The target is a DUF1018 domain-containing protein, or possibly one domain of it. Its site is mostly helical, with hydrophobic side chains set among acidic and basic ones. The binder is a 65-residue miniprotein with two helices joined by a loop.

Target sequence: MATTFQIRKIHALKNVIGMDDDLYREMLMSFDVTSSKDLTFTEAAIFVDILEDKAVAINKWIKQPKKYADLNRTENMASDAQLRMIEGLWRDVCYFNDDKFAKKSLRKFLKSKFKVDDIMFLTRAKACKVIQAITAIKKKLKEKSAATLE

Starting binder: QSRKELLAEFRRYLRAFLRAMARGGDDDDDDDDFGGSSSSAARLYYAFNNGDRAREVAKEILDFQ

Co-folded model of the target and the binder:
Amino acid sequence: MATTFQIRKIHALKNVIGMDDDLYREMLMSFDVTSSKDLTFTEAAIFVDILEDKAVAINKWIKQPKKYADLNRTENMASDAQLRMIEGLWRDVCYFNDDKFAKKSLRKFLKSKFKVDDIMFLTRAKACKVIQAITAIKKKLKEKSAATLE
Amino acid sequence: QSRKELLAEFRRYLRAFLRAMARGGDDDDDDDDFGGSSSSAARLYYAFNNGDRAREVAKEILDFQ
């Protein structure tokens, strides 16, 4: 789920942009939610990126560099976008919403399941497999949650 | 293009992106409607392209206001 930091950042960006409430609600409805707190971690990251780009374009915000953007990666290595996607998807399946624990558990998952010691060593092909594996875990968790509530 | 039309496009590309991400773990060797020969790579290319389109449309929406 979206972190407190992500929710605060979304609200700050909304205010900086001067975004009207009707448009804000319509964009949240495109994520099938009525509140930013109901966004997944990945959905919140997408929304933050969209809002941040606008705030920067109107000179009301200074954007921090995207994680991994400064890496000189070859074509055979996972792209910075793939690495960010893996981390976001992992935050959506990680039971504990602590950033330190999420990083530690992701490293453990990669080492045990994909024999890779760190996310930065993923090839493009392995990164695709990692994304697929985490997405399958996320889907299973969503199905279990829906069955319990229904 | 009206705000309503842009929001519909945003939702369409966003949902396609998120749906493609959700499907990627279920099915490695199934027929697909993408027309690609390598389903995993083609599926991810399709998903990232939809995500990029969603971001472009969102930029237009925010510029329009």
């Amino acid at each position: 789920m979206a972190t407190t930091f992500q929710i605060r950042k979304i609200h700050a960006l909304k205010n900086v942009i001067g975004m009207d409430d009707d448009l804000y609600r319509e964009m949240l409805m495109s994520f099938d939610v009525t509140s930013s707190k109901d966004l997944t971690f990945t959905e919140a990251a997408i929304f933050v990126d969209i809002l941040e780009d606008k705030a920067v374009a109107i000179n009301k915000w200074i954007k921090q560099p995207k994680k991994y953007a400064d890496l000189n990666r070859t074509e055979n290595m996972a792209s910075d976008a793939q690495l960010r996607m893996i981390e976001g998807l992992w935050r959506d399946v990680c039971y504990f919403n602590d950033d330190k624990f999420a990083k530690k558990s992701l490293r453990k998952f990669l080492k045990s399941k994909f024999k890779v010691d760190d996310i930065m060593f993923l090839t493009r092909a392995k990164a695709c497999k990692v994304i697929q594996a985490i997405t399958a875990i996320k889907k299973k968790l969503k199905e279990k949650s829906a069955a319990t509530l229904e | 293009q009206s705000r309503k039309e842009l929001l519909a496009e945003f939702r369409r590309y966003l949902r396609a992106f998120l749906r493609a991400m959700a499907r990627g773990g279920d099915d490695d060797d199934d027929d697909d409607d993408f027309g690609g020969s390598s389903s995993s790579a083609a599926r991810l290319y399709y998903a990232f392209n939809n995500g990029d389109r969603a971001r472009e449309v969102a930029k237009e929406i925010l510029d329009f206001q």

All structures and outcomes here come from computer predictions, and none has been tested in the laboratory. Each variant mutates the binder's working design, which is replaced only when a variant ranks better.

## Histidine at 11

What follows from Arg11 to His, Ala22 to Arg, Asp28 to Glu and Ala58 to Leu? Arg11 hydrogen-bonds to the target backbone at Met29 and Ser30 and pairs with target Asp32, while Ala58 rests on target Ile50.

The variant ranks far worse, with no reliable placement on the target. Histidine may be too short to replace arginine here, but any of the mutations could be responsible.

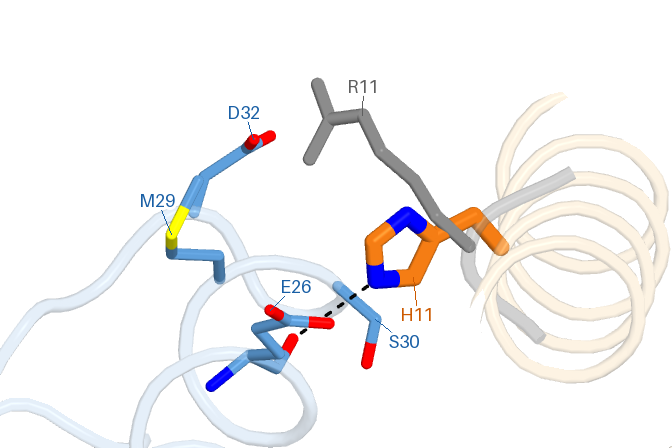
Arg11 to His near target Met29, Ser30 and Asp32, with the old side chain gray, the new one orange and target residues blue. Each close-up shows one of several predicted models, with close polar atoms joined by dashes; the discussion ignores those that don't recur across predictions.

## Tyrosine at 11

How does Arg11 to Tyr fare alongside Gly24 to Pro, Asp28 to Leu and Asp63 to Glu? Asp63 forms a salt bridge with target Lys54.

Computed binding goes down. Tyr11 keeps only the packing on target Ser30, and Glu63 merely grazes Lys54. The lost polar bonds probably outweigh Pro24's packing on target Ala136 and Lys139.

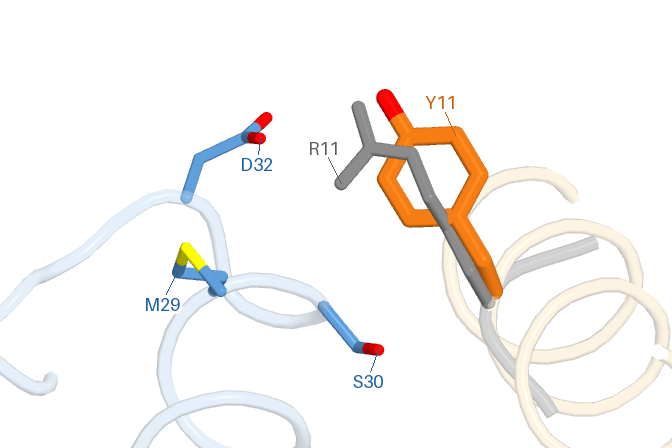
Arg11 to Tyr near target Met29, Ser30 and Asp32.

## Proline at 11

What about Arg11 to Pro, Asp26 to Leu, Arg55 to Gln and Asp63 to Glu? Arg11, Arg55 and Asp63 pair with target Asp32, Asp49 and Lys54, respectively.

This set is predicted to impair binding severely, and the binder's position becomes uncertain. Proline may distort the first helix, and both arginine charges are gone.

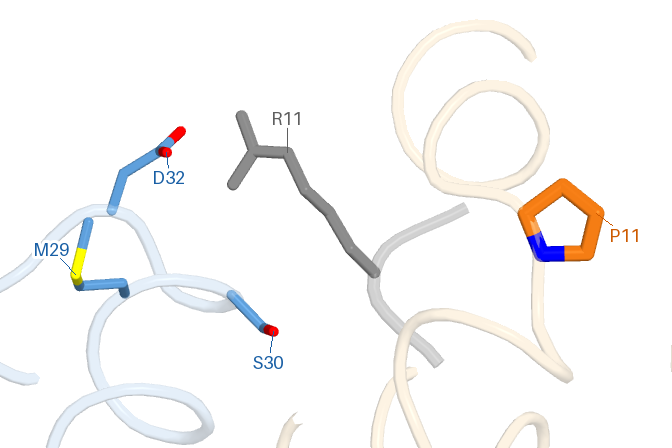
Arg11 to Pro, overlaid on the earlier pose, near target Met29, Ser30 and Asp32.

## Positions 18 and 28

What do Leu18 to Arg and Asp28 to Gly do? Leu18 brushes target Glu43 and Ile46, and Asp28 has no lasting contact.

The pair is predicted to be harmful. Arg18 pairs with target Asp32, but the binder shifts, losing hydrogen bonds from Arg11 to target Met29 and from Met21 to target Thr135. The shift may cost more than the salt bridge gains.

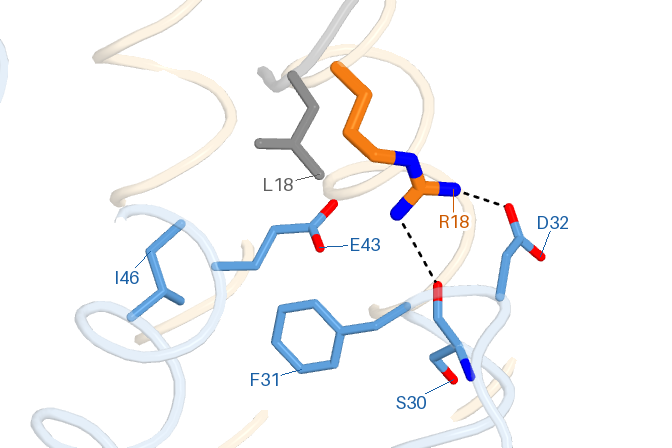
Leu18 to Arg near target Phe31, Asp32, Glu43 and Ile46.

## Positions 24 and 44

How does the design respond to Gly24 to Leu and Leu44 to Val? Gly24 hardly reaches target Gln132 and Thr135, while Leu44 lies against target Cys128 and Ile131.

Computed binding goes up, and this becomes the working design. Leu24 packs on Gln132 and Thr135, plausibly filling space that glycine leaves empty, while Val44 stays on Cys128. Elsewhere, Arg11 trades target Asp32 for Glu26, so the gain has no single clear source.

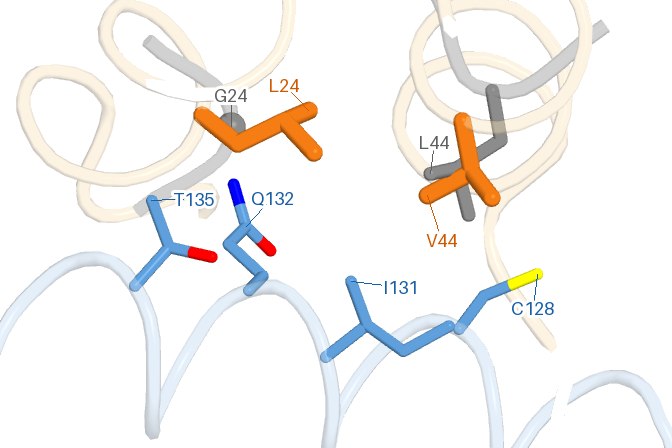
Leu44 to Val and Gly24 to Leu near target Cys128, Ile131, Gln132 and Thr135.

## Positions 18, 27, 47 and 48

What comes of Leu18 to Arg, Asp27 to Leu, Ala47 to Met and Phe48 to Met? Only Phe48 makes firm contact, with target Ala81, Gln82, Met85 and Ile131.

The combination is predicted to be beneficial and is carried forward. Arg18 bridges target Asp32 and Glu43, Leu27 meets target Gln132, and both methionines pack on target Met85, where flexible, nonpolar chains may fit well. Arg18 also appeared in a variant that ranked worse, so its value may depend on its surroundings.

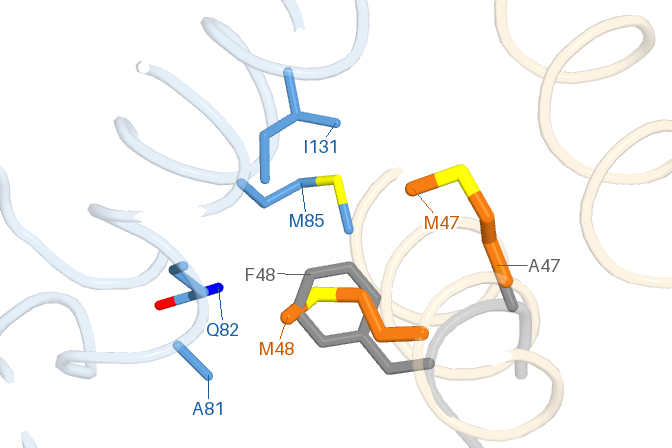
Phe48 to Met and Ala47 to Met near target Ala81, Gln82, Met85 and Ile131.

## Positions 40, 58 and 59

What is the effect of Ser40 to Arg, Ala58 to Gly and Lys59 to Arg? Ser40 skims target Cys128 and Gln132, Ala58 sits on target Ile50, and Lys59 has no steady partner.

The variant ranks better and becomes the working design. Arg59 forms a salt bridge with target Asp53, and Arg40 lies along target Cys128, Lys129 and Gln132. These additions seem to offset the like charge of Lys129 and Gly58's lighter touch on Ile50.

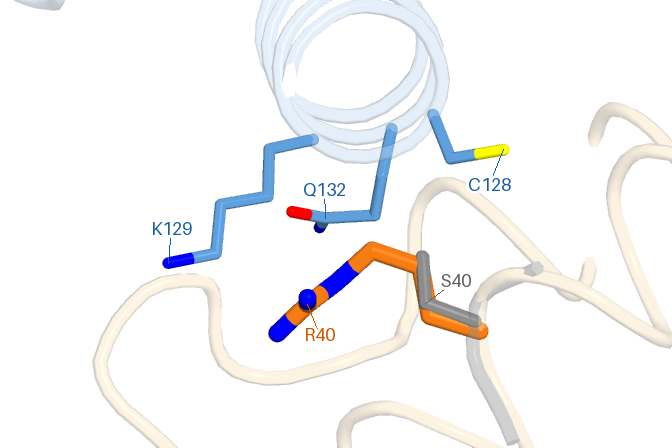
Ser40 to Arg near target Cys128, Lys129 and Gln132.

## Positions 14 and 47

Where do Leu14 to Gln and Met47 to Arg lead? Leu14 packs on target Ser30, Phe31 and Ile46, and Met47 on target Met85.

Computed binding drops sharply, leaving no dependable pose. Both mutations put polar groups against largely nonpolar surfaces, which probably offer little in exchange for displaced water.

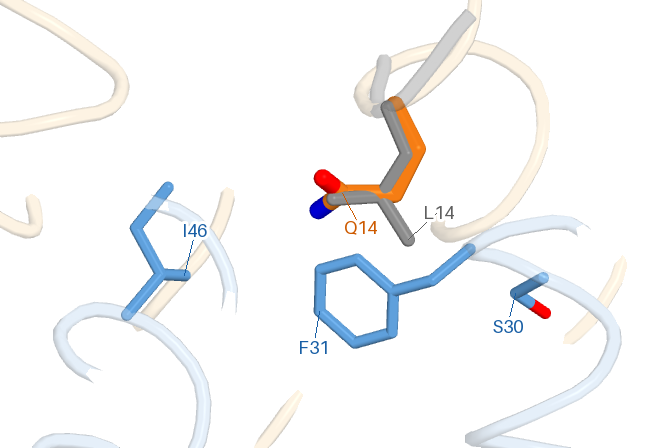
Leu14 to Gln near target Ser30, Phe31 and Ile46.

## Positions 24, 29, 55 and 62

How do Leu24 to Lys, Asp29 to Gly, Arg55 to Tyr and Leu62 to Ile turn out? Leu24 covers target Gln132 and Thr135, Arg55 pairs with target Asp49, and Leu62 nestles among target Met19, Ile50, Leu51 and Lys54.

They are predicted to be highly deleterious, and no convincing complex emerges. Tyrosine cannot keep the salt bridge, and the replacements for the leucines may fit poorly.

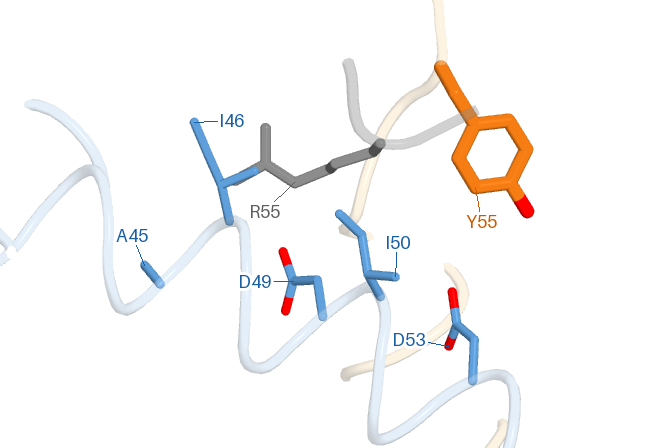
Arg55 to Tyr, overlaid on the earlier pose, near target Ile46, Asp49 and Ile50.

## Positions 3, 18, 45 and 62

What happens with Arg3 to Phe, Arg18 to Tyr, Tyr45 to Ile and Leu62 to Lys? Arg3 pairs with target Asp20, Arg18 with target Asp32 and Glu43, and Leu62 occupies its mostly hydrophobic patch.

The result ranks far worse, without a trustworthy pose. Removing charges from acidic partners and adding one beside nonpolar residues could both contribute.

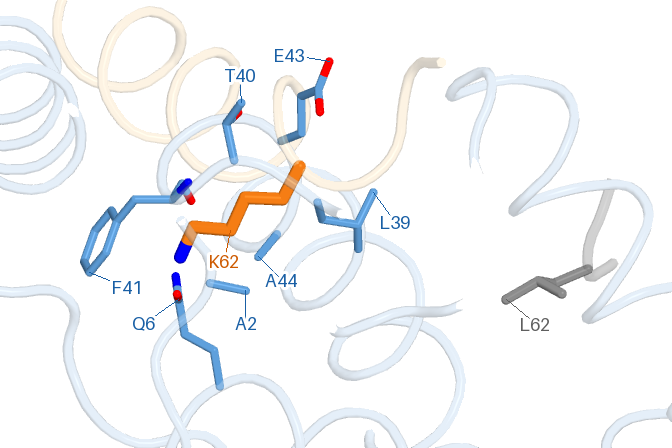
Leu62 to Lys, overlaid on the earlier pose, with target Leu39, Thr40, Phe41 and Glu43 among the residues drawn.

## Positions 28, 29 and 64

What do Asp28 to Gly, Asp29 to Leu and Phe64 to Leu bring? None of the original residues holds a steady target contact.

The set is predicted to be neutral and is not kept. Gly28's backbone hydrogen-bonds to target Gln132 and Leu29 packs on target Ala136 and Ile137, but Arg11 loses its salt bridge to target Asp32. Gains and losses may cancel.

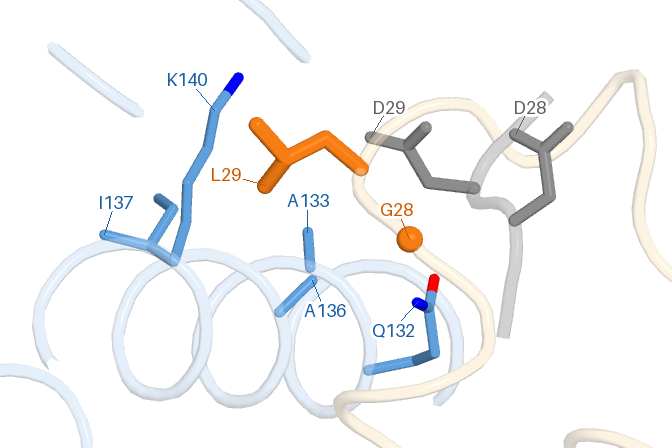
Asp29 to Leu and Asp28 to Gly near target Gln132, Ala136 and Ile137.

## Positions 10, 21, 41 and 58

What results from Phe10 to Asn, Met21 to Ile, Ala41 to Met and Gly58 to Pro? Phe10 packs among target Met27, Ser30, Phe31 and Ile50, and Met21 against target Leu89, Thr135 and Lys138.

Computed binding falls steeply, and the binder cannot be placed with confidence. Losing the aromatic ring and putting proline in the second helix are both plausible causes.

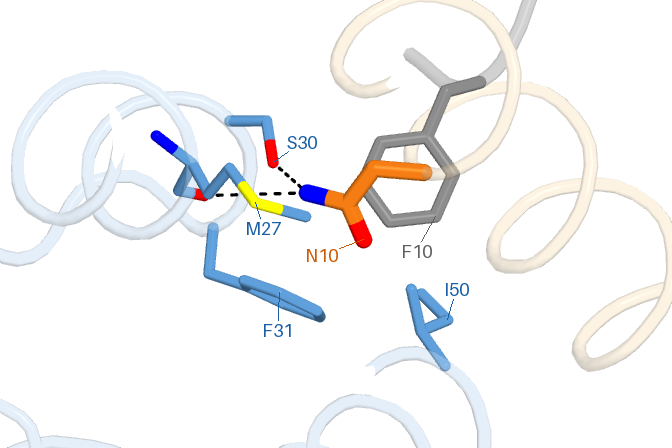
Phe10 to Asn near target Met27, Ser30, Phe31 and Ile50.

## Positions 10, 25 and 29

And Phe10 to Asn with Gly25 to Glu and Asp29 to Tyr? Phe10 sits in the same cluster, and Gly25's backbone hydrogen-bonds to target Thr135.

This variant is predicted to be very harmful. Asn10 hydrogen-bonds to the backbone of target Met27 but no longer reaches Ser30 or Phe31. Glu25 pairs with target Lys142 and Tyr29 packs around target Ala133, while Leu24 slips off target Gln132. The lost ring is a likely cause, though it is never changed alone.

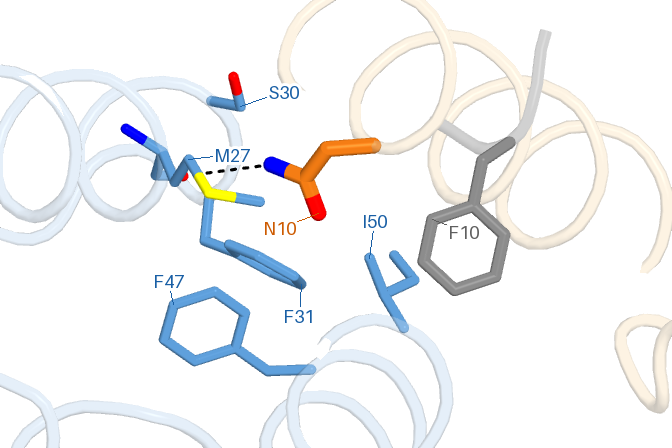
Phe10 to Asn, with the old binder overlaid on the new pose, near target Met27, Ser30, Phe31 and Ile50.

## Positions 28 and 43

How does Asp28 to Gly behave with Arg43 to His? Neither original side chain consistently touches the target.

The pair is predicted to be harmless but no help, so the working design stays. Gly28 again hydrogen-bonds to target Gln132 and His43 finds no partner, suggesting that this loop bond adds little.

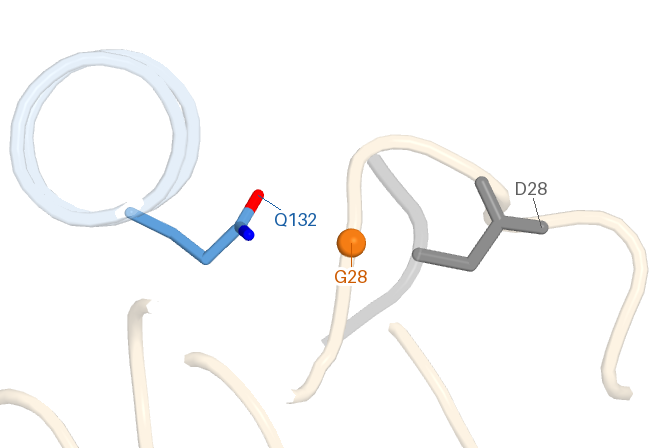
Asp28 to Gly near target Gln132.

## Positions 7, 24, 26 and 59

What follows Leu7 to Ile, Leu24 to Gln, Asp26 to Lys and Arg59 to Glu? Leu7 packs on target Glu26 and Met27, and Leu24 on target Gln132 and Thr135. Asp26 pairs with target Lys139, and Arg59 with target Asp53.

The variant ranks far worse and has no credible pose. The charge reversals probably turn attraction into repulsion, although the leucine replacements may share the blame.

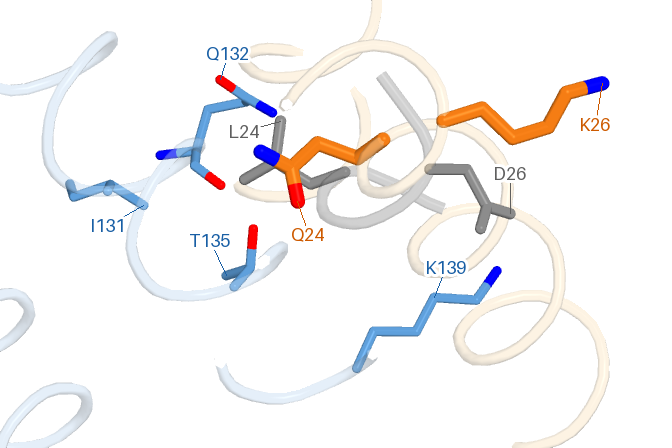
Leu24 to Gln and Asp26 to Lys, overlaid on the earlier pose, near target Gln132, Thr135 and Lys139.

## Positions 7, 40, 62 and 65

How do Leu7 to Met, Arg40 to Ala, Leu62 to Phe and Gln65 to Glu fare? Leu7 touches target Glu26 and Met27, Arg40 lies around target Lys129, and Leu62 and Gln65 share target Met19.

They are predicted to impair binding greatly. Met7 adds target Leu23, but Ala40 and Glu65 lose contact and Phe62 keeps only target Ile50. The loss of packing at both ends of the second helix is the likely reason.

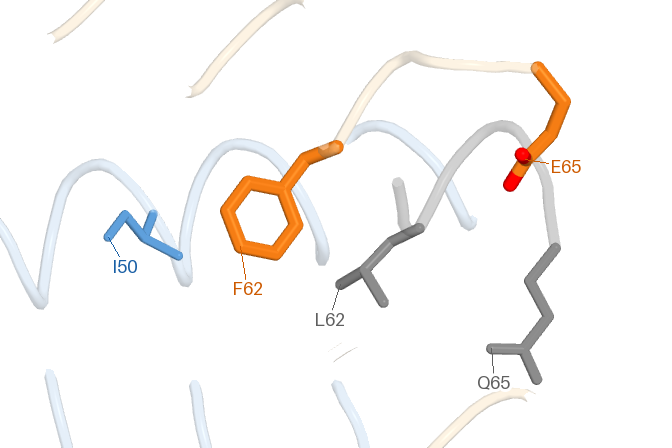
Leu62 to Phe and Gln65 to Glu, with the old binder overlaid on the new pose, near target Ile50.

## The resulting design

The best design carries Leu18 to Arg, Gly24 to Leu, Asp27 to Leu, Ser40 to Arg, Leu44 to Val, Ala47 to Met, Phe48 to Met, Ala58 to Gly and Lys59 to Arg. It ranks far better than the start, with a confidently predicted interface.

Final binder: QSRKELLAEFRRYLRAFRRAMARLGDLDDDDDDFGGSSSRAARVYYMMNNGDRAREVGREILDFQ

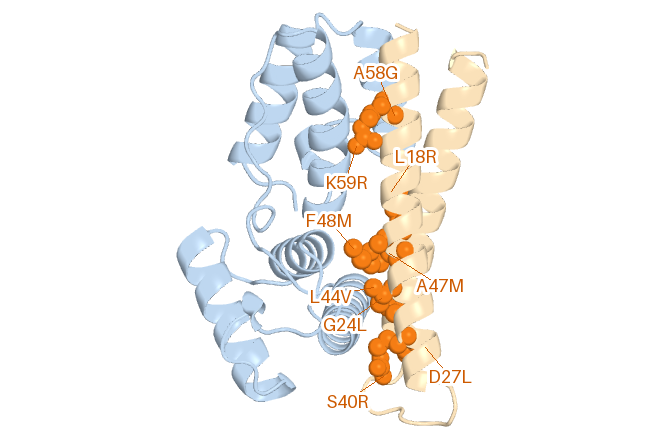
The whole complex, with the target pale blue, the binder pale orange and side chains that differ from the start as orange spheres.

Because the mutations come in groups, the evidence for any single position is indirect. The predictions favor hydrophobic packing in two regions. In one, binder Phe10, Leu14 and Leu62 cover the surface formed by target Met19, Met27, Phe31, Ile46 and Ile50. In the other, binder Met21, Leu24, Val44, Met47 and Met48 meet the helices bearing target Met85, Cys128 and Thr135, with Leu27 and the long side chain of Arg40 against target Gln132.

Around this packing, the predictions favor complementary charges: binder arginines at 3, 11, 15, 18, 55 and 59 facing target Asp20, Asp32, Glu43, Asp49 and Asp53, and binder Asp26 and Asp63 facing target Lys139 and Lys54. Extra contacts from binder loop positions 28 and 29 bring no evident gain. The predictions argue against polar replacements for the packing residues, removing or reversing paired charges, and proline within the helices.